Designing a minibinder against a bacterial exonuclease domain

The surface covered by this binder lay on an exonuclease domain-containing protein from Pseudomonadota. It combined a helical stretch bearing tryptophan, leucine and tyrosine side chains with a neighbouring loop and a short strand carrying charged residues. The binder was a helical miniprotein of 85 residues.

Target sequence: MPFIIDVEASGFGRGSYPIEVGFARPDGSVFSCLIKPEPDWEHWDESAEQVHGIPRTTLFEEGCCVREVAQKLNEELKGEVVYTDSWGFDSTWLSLLFYHAGLAQLFRLETLSKLLSEKQIAIWGKVKQQVTLDLEIDRHRAGPDARMLQRTFEVTALASS

Starting binder sequence: RPTVTPEELEIFGENIVASYETRQELLEKQRAAKEAGDFELAGFYQGAPDSPTRAEILMLGVLFAEATSQGHRLDVELYDRLANQ

Backbone model:
Amino acid sequence: MPFIIDVEASGFGRGSYPIEVGFARPDGSVFSCLIKPEPDWEHWDESAEQVHGIPRTTLFEEGCCVREVAQKLNEELKGEVVYTDSWGFDSTWLSLLFYHAGLAQLFRLETLSKLLSEKQIAIWGKVKQQVTLDLEIDRHRAGPDARMLQRTFEVTALASS
Amino acid sequence: RPTVTPEELEIFGENIVASYETRQELLEKQRAAKEAGDFELAGFYQGAPDSPTRAEILMLGVLFAEATSQGHRLDVELYDRLANQ
């Protein structure tokens, strides 16, 4: 199975920053971590908080600093191709994370669509919806969402064979 | 000052090229889907920014300066392409 990564953020738009990162390993196991905001990371979209359920104060209390998070990602993912369903946003938020950590990103971030056949793309949305229901996950949390996307890949690959 | 090894600089350089290619592919597929009137497919290829983000540009500059300080050569043409999207 592919490595899949997902990133939750303070919201969308200028000044947004990552608040949680999670990835699913090829064996289906998941890593996730909240991210302690840097001093100049002040953006906060309350409507986004209603979606992901993480108060900003929780990030300061439970989050890892950007360097610890970036080091962990590099340690586990160095030299790998890691897939995401929201490449434009996730690439932006990961770049911000690594910039503030003072580290180079050592894994390749790719769009999940590169793994998908036309048949898989055609059924992706429906299967993703069903997988979300079957797993009973907290949507919009990085670890569970990464695993949900990985499971959706598995189901669509079997269905299109 | 980021502490990066020459190996890490090479990996980063390759990843920057890959990111440029991925951005161009997403933009092209999205454009093609819109031209075909398939707006659900266009949405599936989610809009990537037309150009590198501020953080990508800043990181590229920092790592270019670090590579220069180590005597490691980066492709200046690649840097110019990415910075001037």

All structures and outcomes described here were computed, and none was measured in an experiment.

At the start, the binder's first helix ran from the target loop around Leu106, past the strand residues Arg108 and Glu110, to Trp87 and Lys114. Its second helix rested near target Ser113, and its third lay against target Thr92, Ser95, Leu96 and Tyr99. Mutations were always in the binder, and each variant was made from the best design so far, called the template.

The first variant paired A18V with L58I. Binder Ala18, in the first helix, had touched target Arg108, while Leu58, in the third, had leaned on target Tyr99. The pair was predicted to diminish binding and was dropped. Both contacts survived, and the valine also reached target Glu110, so lost contacts did not explain the result. Valine and isoleucine both branch close to the backbone, which may have suited the helices less well.

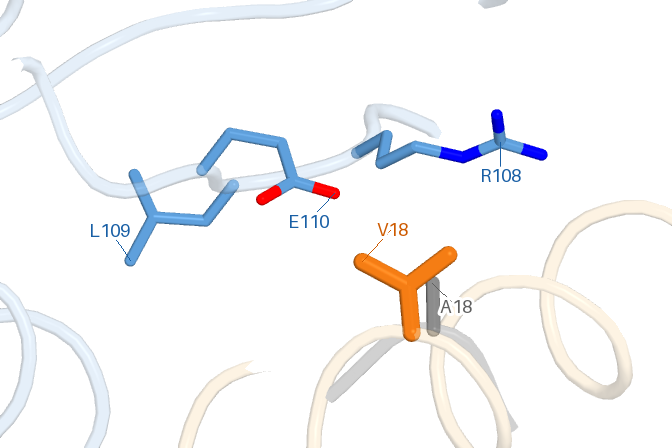
A18V is shown beside target Arg108 and Glu110, with the old side chain in gray, the new one in orange and target residues in blue. Throughout, dashed lines are the polar contacts of just the one model drawn; the discussion ignores those that don't recur across predictions.

A55L enlarged a third-helix alanine that sat against target Ser95 and Leu96. Predicted binding was essentially unchanged, and the template stayed. The leucine touched the same residues. Elsewhere the binder gained contacts with target Gly88, Phe89 and Gln105, but its Thr53 left target Thr92 and its Leu58 left target Tyr99, so gains and losses may have cancelled.

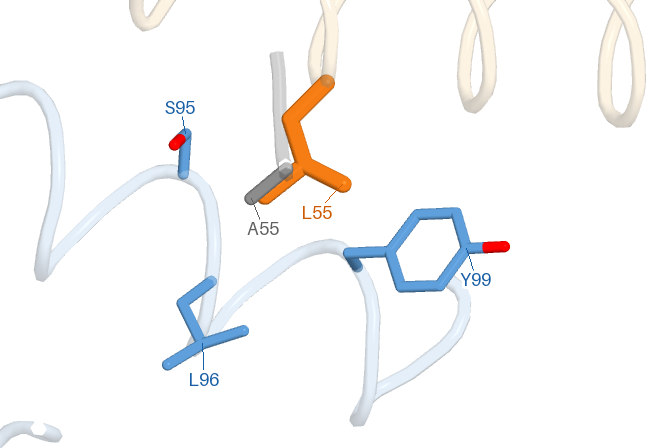
A55L is shown with target Ser95, Leu96 and Tyr99.

Next came E8L, N15Q and T53Y together. Binder Glu8 had rested on target Leu106, and binder Thr53 on target Thr92. Binder Asn15 had hydrogen-bonded to the backbone of target Gln105 and Phe107 and touched Arg108. This variant was predicted to diminish binding greatly and was discarded. It could not be placed reliably on the target, leaving no new contacts to interpret. Backbone hydrogen bonds demand precise geometry, so the longer glutamine was a plausible cause, though either other mutation could have contributed.

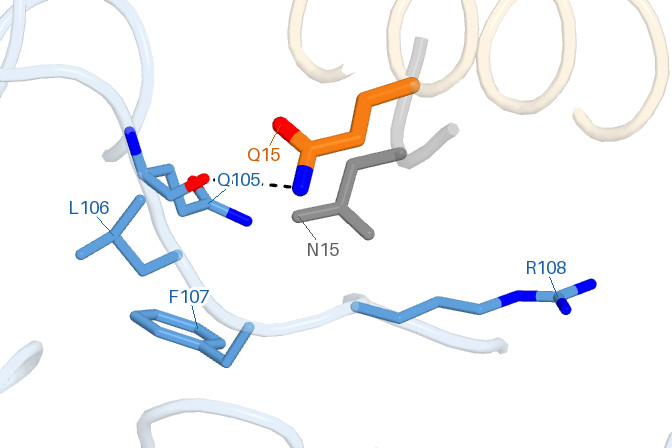
N15Q is shown with target Gln105, Leu106, Phe107 and Arg108.

L63I reshaped a third-helix side chain that only grazed target Ala104. It made no appreciable difference to predicted binding and was not kept. The isoleucine settled more fully against Ala104, but closer contact with so small a side chain apparently added little.

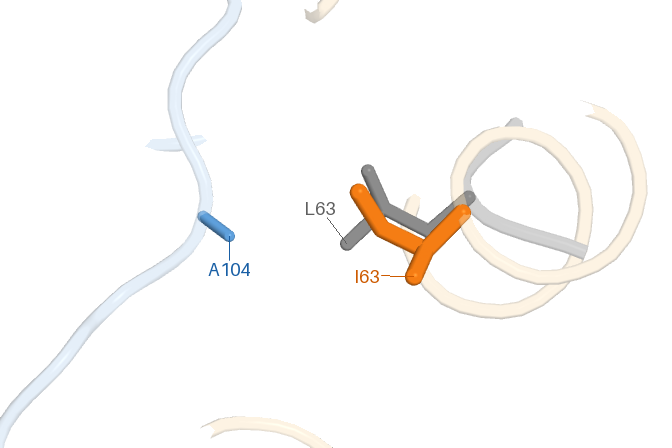
L63I is shown next to target Ala104.

Another variant combined P2N and T3R, in the binder's opening loop, with F12Q in the first helix. The proline had touched target Gly102, the threonine had brushed it, and the phenylalanine had lain on target Ala104. Binding was predicted to hold steady, and the template remained. Binder Asn2 hydrogen-bonded to target Arg67, the new arginine found no lasting partner, and binder Gln12 still met target Ala104. An aromatic ring at position 12 thus seemed dispensable, at least in this combination.

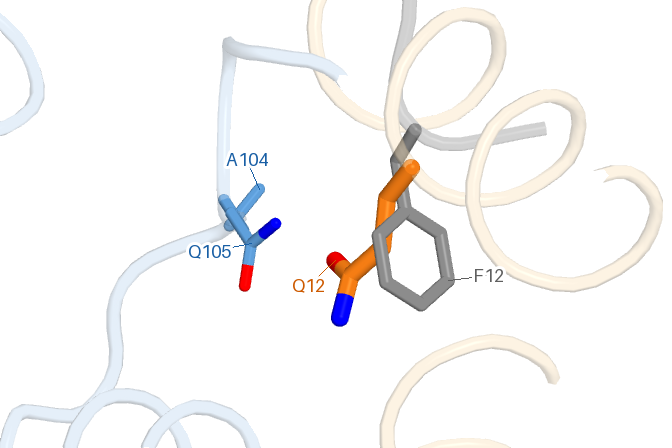
F12Q is shown with target Ala104 and Gln105.

E8L was then tried with L63Q, replacing the glutamate on target Leu106 and the leucine at the edge of target Ala104. The prediction was for diminished binding, so neither was retained. Binder Leu8 made no stable contact, and Gln63 only skimmed target Ala104 and Gln105. Binder Pro2 also lost target Gly102, and binder Asn15 lost target Arg108. A more hydrophobic residue at position 8 had not produced better packing, although the cost could not be assigned to one mutation.

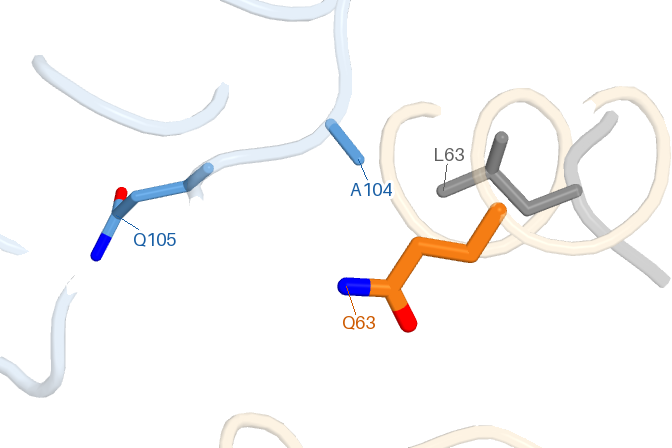
L63Q is shown beside target Ala104 and Gln105.

I11S, Q46R and L58W altered three separate parts of the binder. Its Ile11 had packed against target Leu106, its loop residue Gln46 had no regular partner, and its Leu58 had touched target Tyr99. Together they were predicted to diminish binding, and the template stood. The tryptophan stayed on Tyr99, but neither the serine nor the arginine held the target, and the salt bridge from binder Glu7 to target Lys78 disappeared. Removing hydrophobic cover from Leu106 was one likely cost.

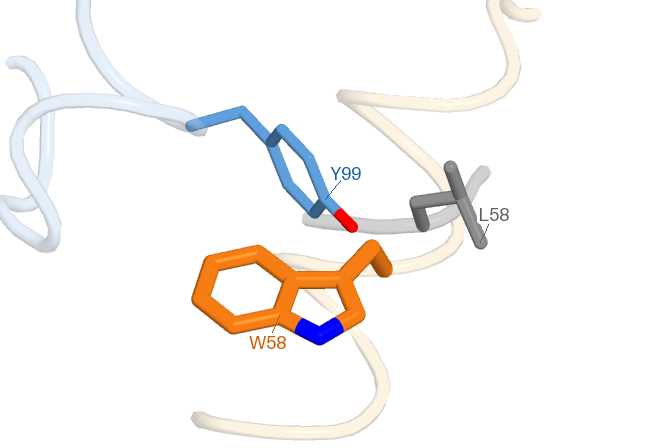
L58W is shown against target Tyr99.

V62R replaced a third-helix valine that had no lasting contact with the target. This mutation was predicted to boost binding, and the variant became the template. The arginine reached target Gly102, which binder Pro2 no longer touched, and the salt bridge to target Lys78 passed from binder Glu7 to Glu8. The long side chain probably helped by spanning a gap that valine could not.

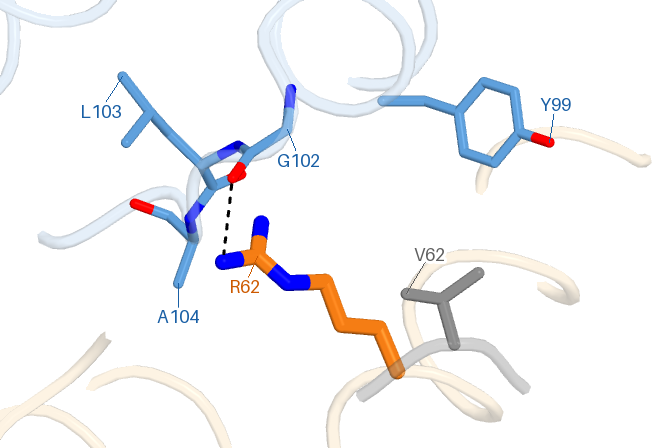
V62R is shown with target Tyr99, Gly102, Leu103 and Ala104.

On that template, T22W changed a first-helix threonine that nestled against target Trp87 and Thr111 and hydrogen-bonded to Glu110. It was predicted to diminish binding sharply and was rejected. The tryptophan gave up all those partners and lay on target Lys114 instead. Binder Glu25 lost its salt bridge to that lysine, and binder Asn15 lost its bond to the backbone of target Gln105. Despite new second-helix contacts, the ring seemed too large for a site suited to a small hydroxyl-bearing residue.

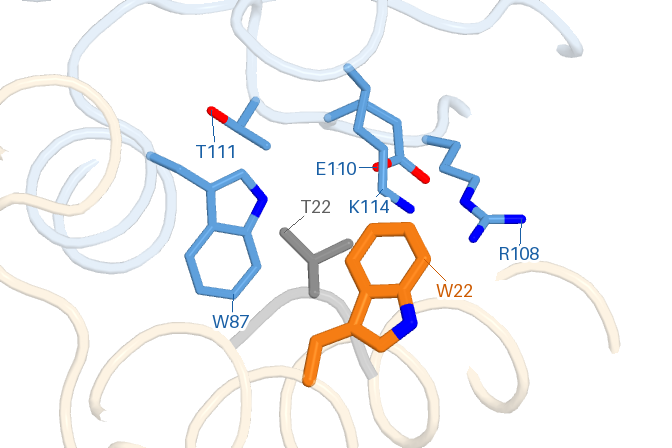
T22W is shown among target Trp87, Glu110, Thr111 and Lys114.

N15W and L58M followed, replacing the asparagine bonded to the backbone of target Gln105 and Phe107 and the leucine on target Tyr99. Binding was predicted to diminish, and the pair was set aside. The methionine kept the Tyr99 contact. The tryptophan lay against target Gln105 and Arg108 without the backbone hydrogen bonds, suggesting that bulk was a poor substitute for them, though its effect was not isolated.

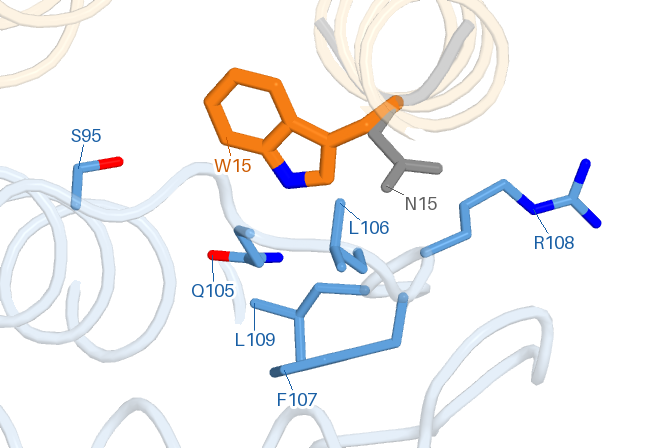
N15W is shown with target Gln105, Leu106, Phe107 and Arg108.

P52T, A55L and M59G all fell in the third helix. The proline had made no steady contact, the alanine had touched target Ser95 and Leu96, and the methionine had rested on target Tyr99. The combination was predicted to boost binding and was carried forward. Binder Thr52 hydrogen-bonded to target Thr92, Leu55 spanned target Ser95, Leu96 and Tyr99, and Gly59 scarcely met the tyrosine. Hydrogen bonds also appeared from binder Glu56 to target Ser95 and from binder Thr22 to target Lys114. Since A55L alone had been neutral on an earlier template, the gain may have come from the threonine, or from the leucine using room vacated by the methionine.

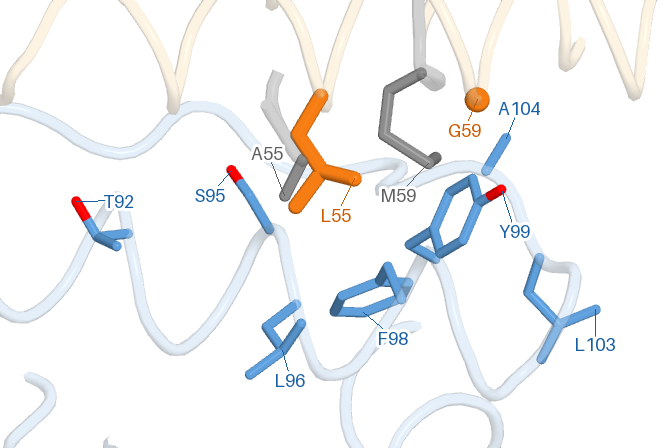
A55L and M59G are shown with target Thr92, Ser95, Leu96 and Tyr99.

The next variant carried E56Q and L58R. Binder Glu56 had touched and hydrogen-bonded to target Ser95, while Leu58 had lain against target Tyr99. These mutations were predicted to boost binding further, and both entered the template. The glutamine kept the hydrogen bond, the arginine stayed against the tyrosine, and binder Arg62 gained a hydrogen bond to that same tyrosine. A neutral amide is cheaper to shield from water than a carboxylate, and arginine sits well on aromatic rings, so either change could have helped.

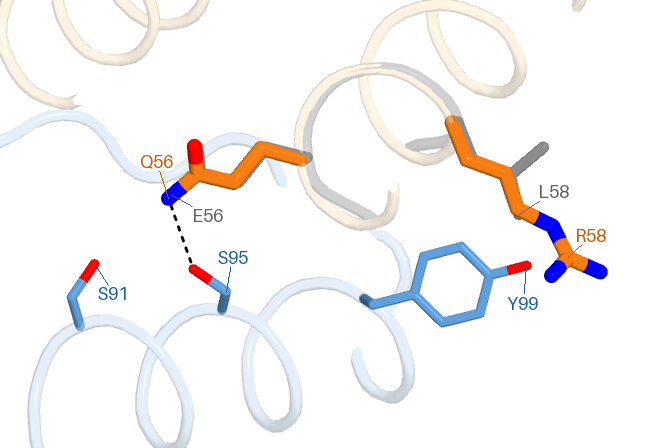
E56Q and L58R are shown with target Ser91, Ser95 and Tyr99.

L55E and Q56E placed glutamates where the leucine had covered target Ser95, Leu96 and Tyr99 and the glutamine had bonded to Ser95. The prediction was for greatly diminished binding, and the template was kept. Binder Glu55 had no stable contact, Glu56 only brushed the serine, and Thr52 no longer packed against target Thr92. Earlier templates had tolerated Glu56, so the likelier culprit was a charge at position 55 facing a largely nonpolar patch.

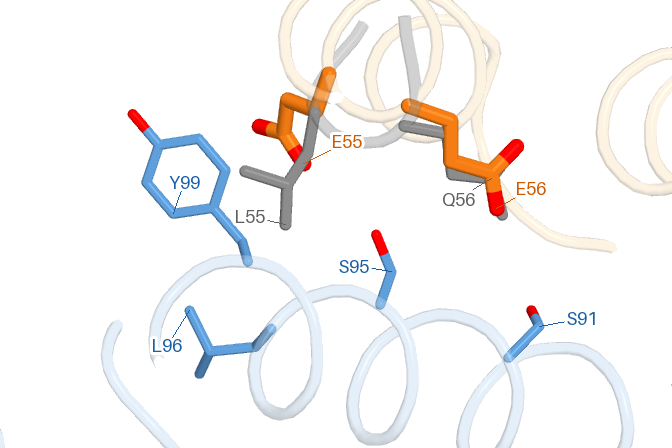
L55E and Q56E are shown with target Ser95, Leu96 and Tyr99.

Q46F, G59P and R62A were made together. By now binder Gln46 formed a backbone-to-backbone hydrogen bond with target Gly88. Binder Gly59 lightly touched target Tyr99, and binder Arg62 lay on that tyrosine and bonded to both its backbone and side chain. The set was predicted to diminish binding severely and was not adopted. The phenylalanine met target Gly88 and Phe89 without the backbone bond, the proline touched Tyr99, and the alanine had no steady partner. Lost hydrogen bonds and a proline within the helix were both plausible causes.

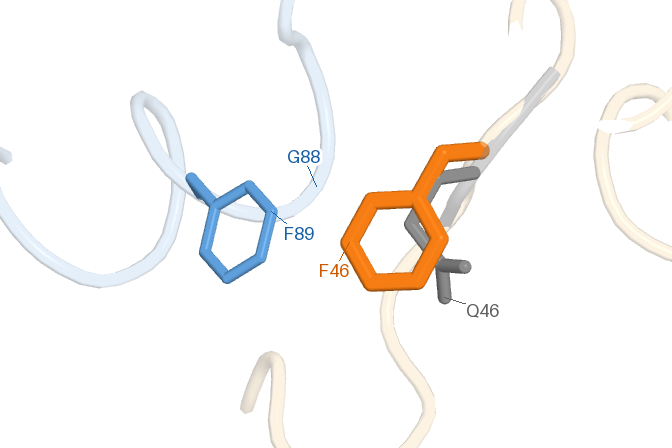
Q46F is shown beside target Gly88 and Phe89.

R58K exchanged the arginine lying on target Tyr99 for another long, positive residue. Predicted binding stayed about level, and the template was unchanged. The lysine also rested on the tyrosine, suggesting that this contact did not specifically require arginine.

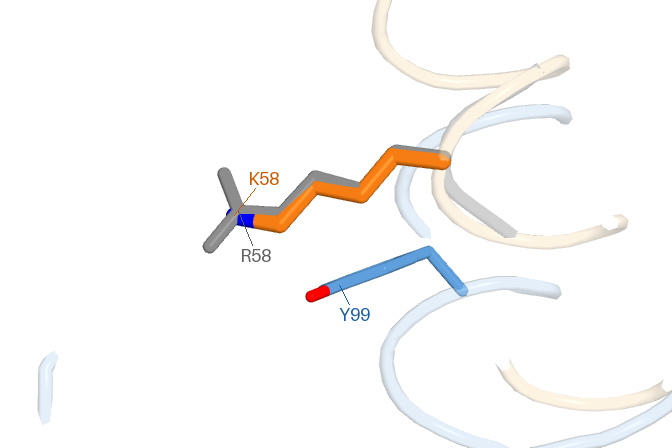
R58K is shown against target Tyr99.

The best design overall therefore carried P52T, A55L, E56Q, L58R, M59G and V62R, all in the third helix. Together they were predicted to boost binding greatly over the start, and the interface was modelled with confidence.

Final binder sequence: RPTVTPEELEIFGENIVASYETRQELLEKQRAAKEAGDFELAGFYQGAPDSTTRLQIRGLGRLFAEATSQGHRLDVELYDRLANQ

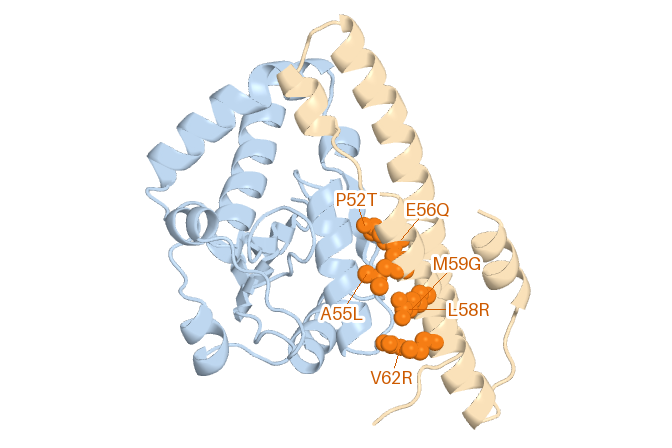
The final complex is shown with the target in pale blue, the binder in pale orange and the side chains that differ from the start as orange spheres.

Along the binder's first helix, the predictions favored keeping a hydrophobic Ile11 on target Leu106, a short amide at position 15 for the backbone of target Gln105 and Phe107, and a small polar Thr22 beside target Trp87 and Glu110. Flanking glutamates paired with target Lys78 and Lys114. Of these positions, only 22 was tested alone.

Along the third helix, they favored a long arginine at position 62 reaching toward target Tyr99. In combination, they also favored threonine at 52 for target Thr92, leucine at 55 with glycine at 59 over target Leu96 and Tyr99, a neutral amide at 56 for target Ser95, and arginine or lysine at 58 on the tyrosine. They argued most directly against bulk at position 22 and, from variants with several mutations, against enlarging Asn15, putting leucine at 8 or serine at 11, placing negative charges at 55 and 56 together, or combining a proline at 59 with the loss of Arg62.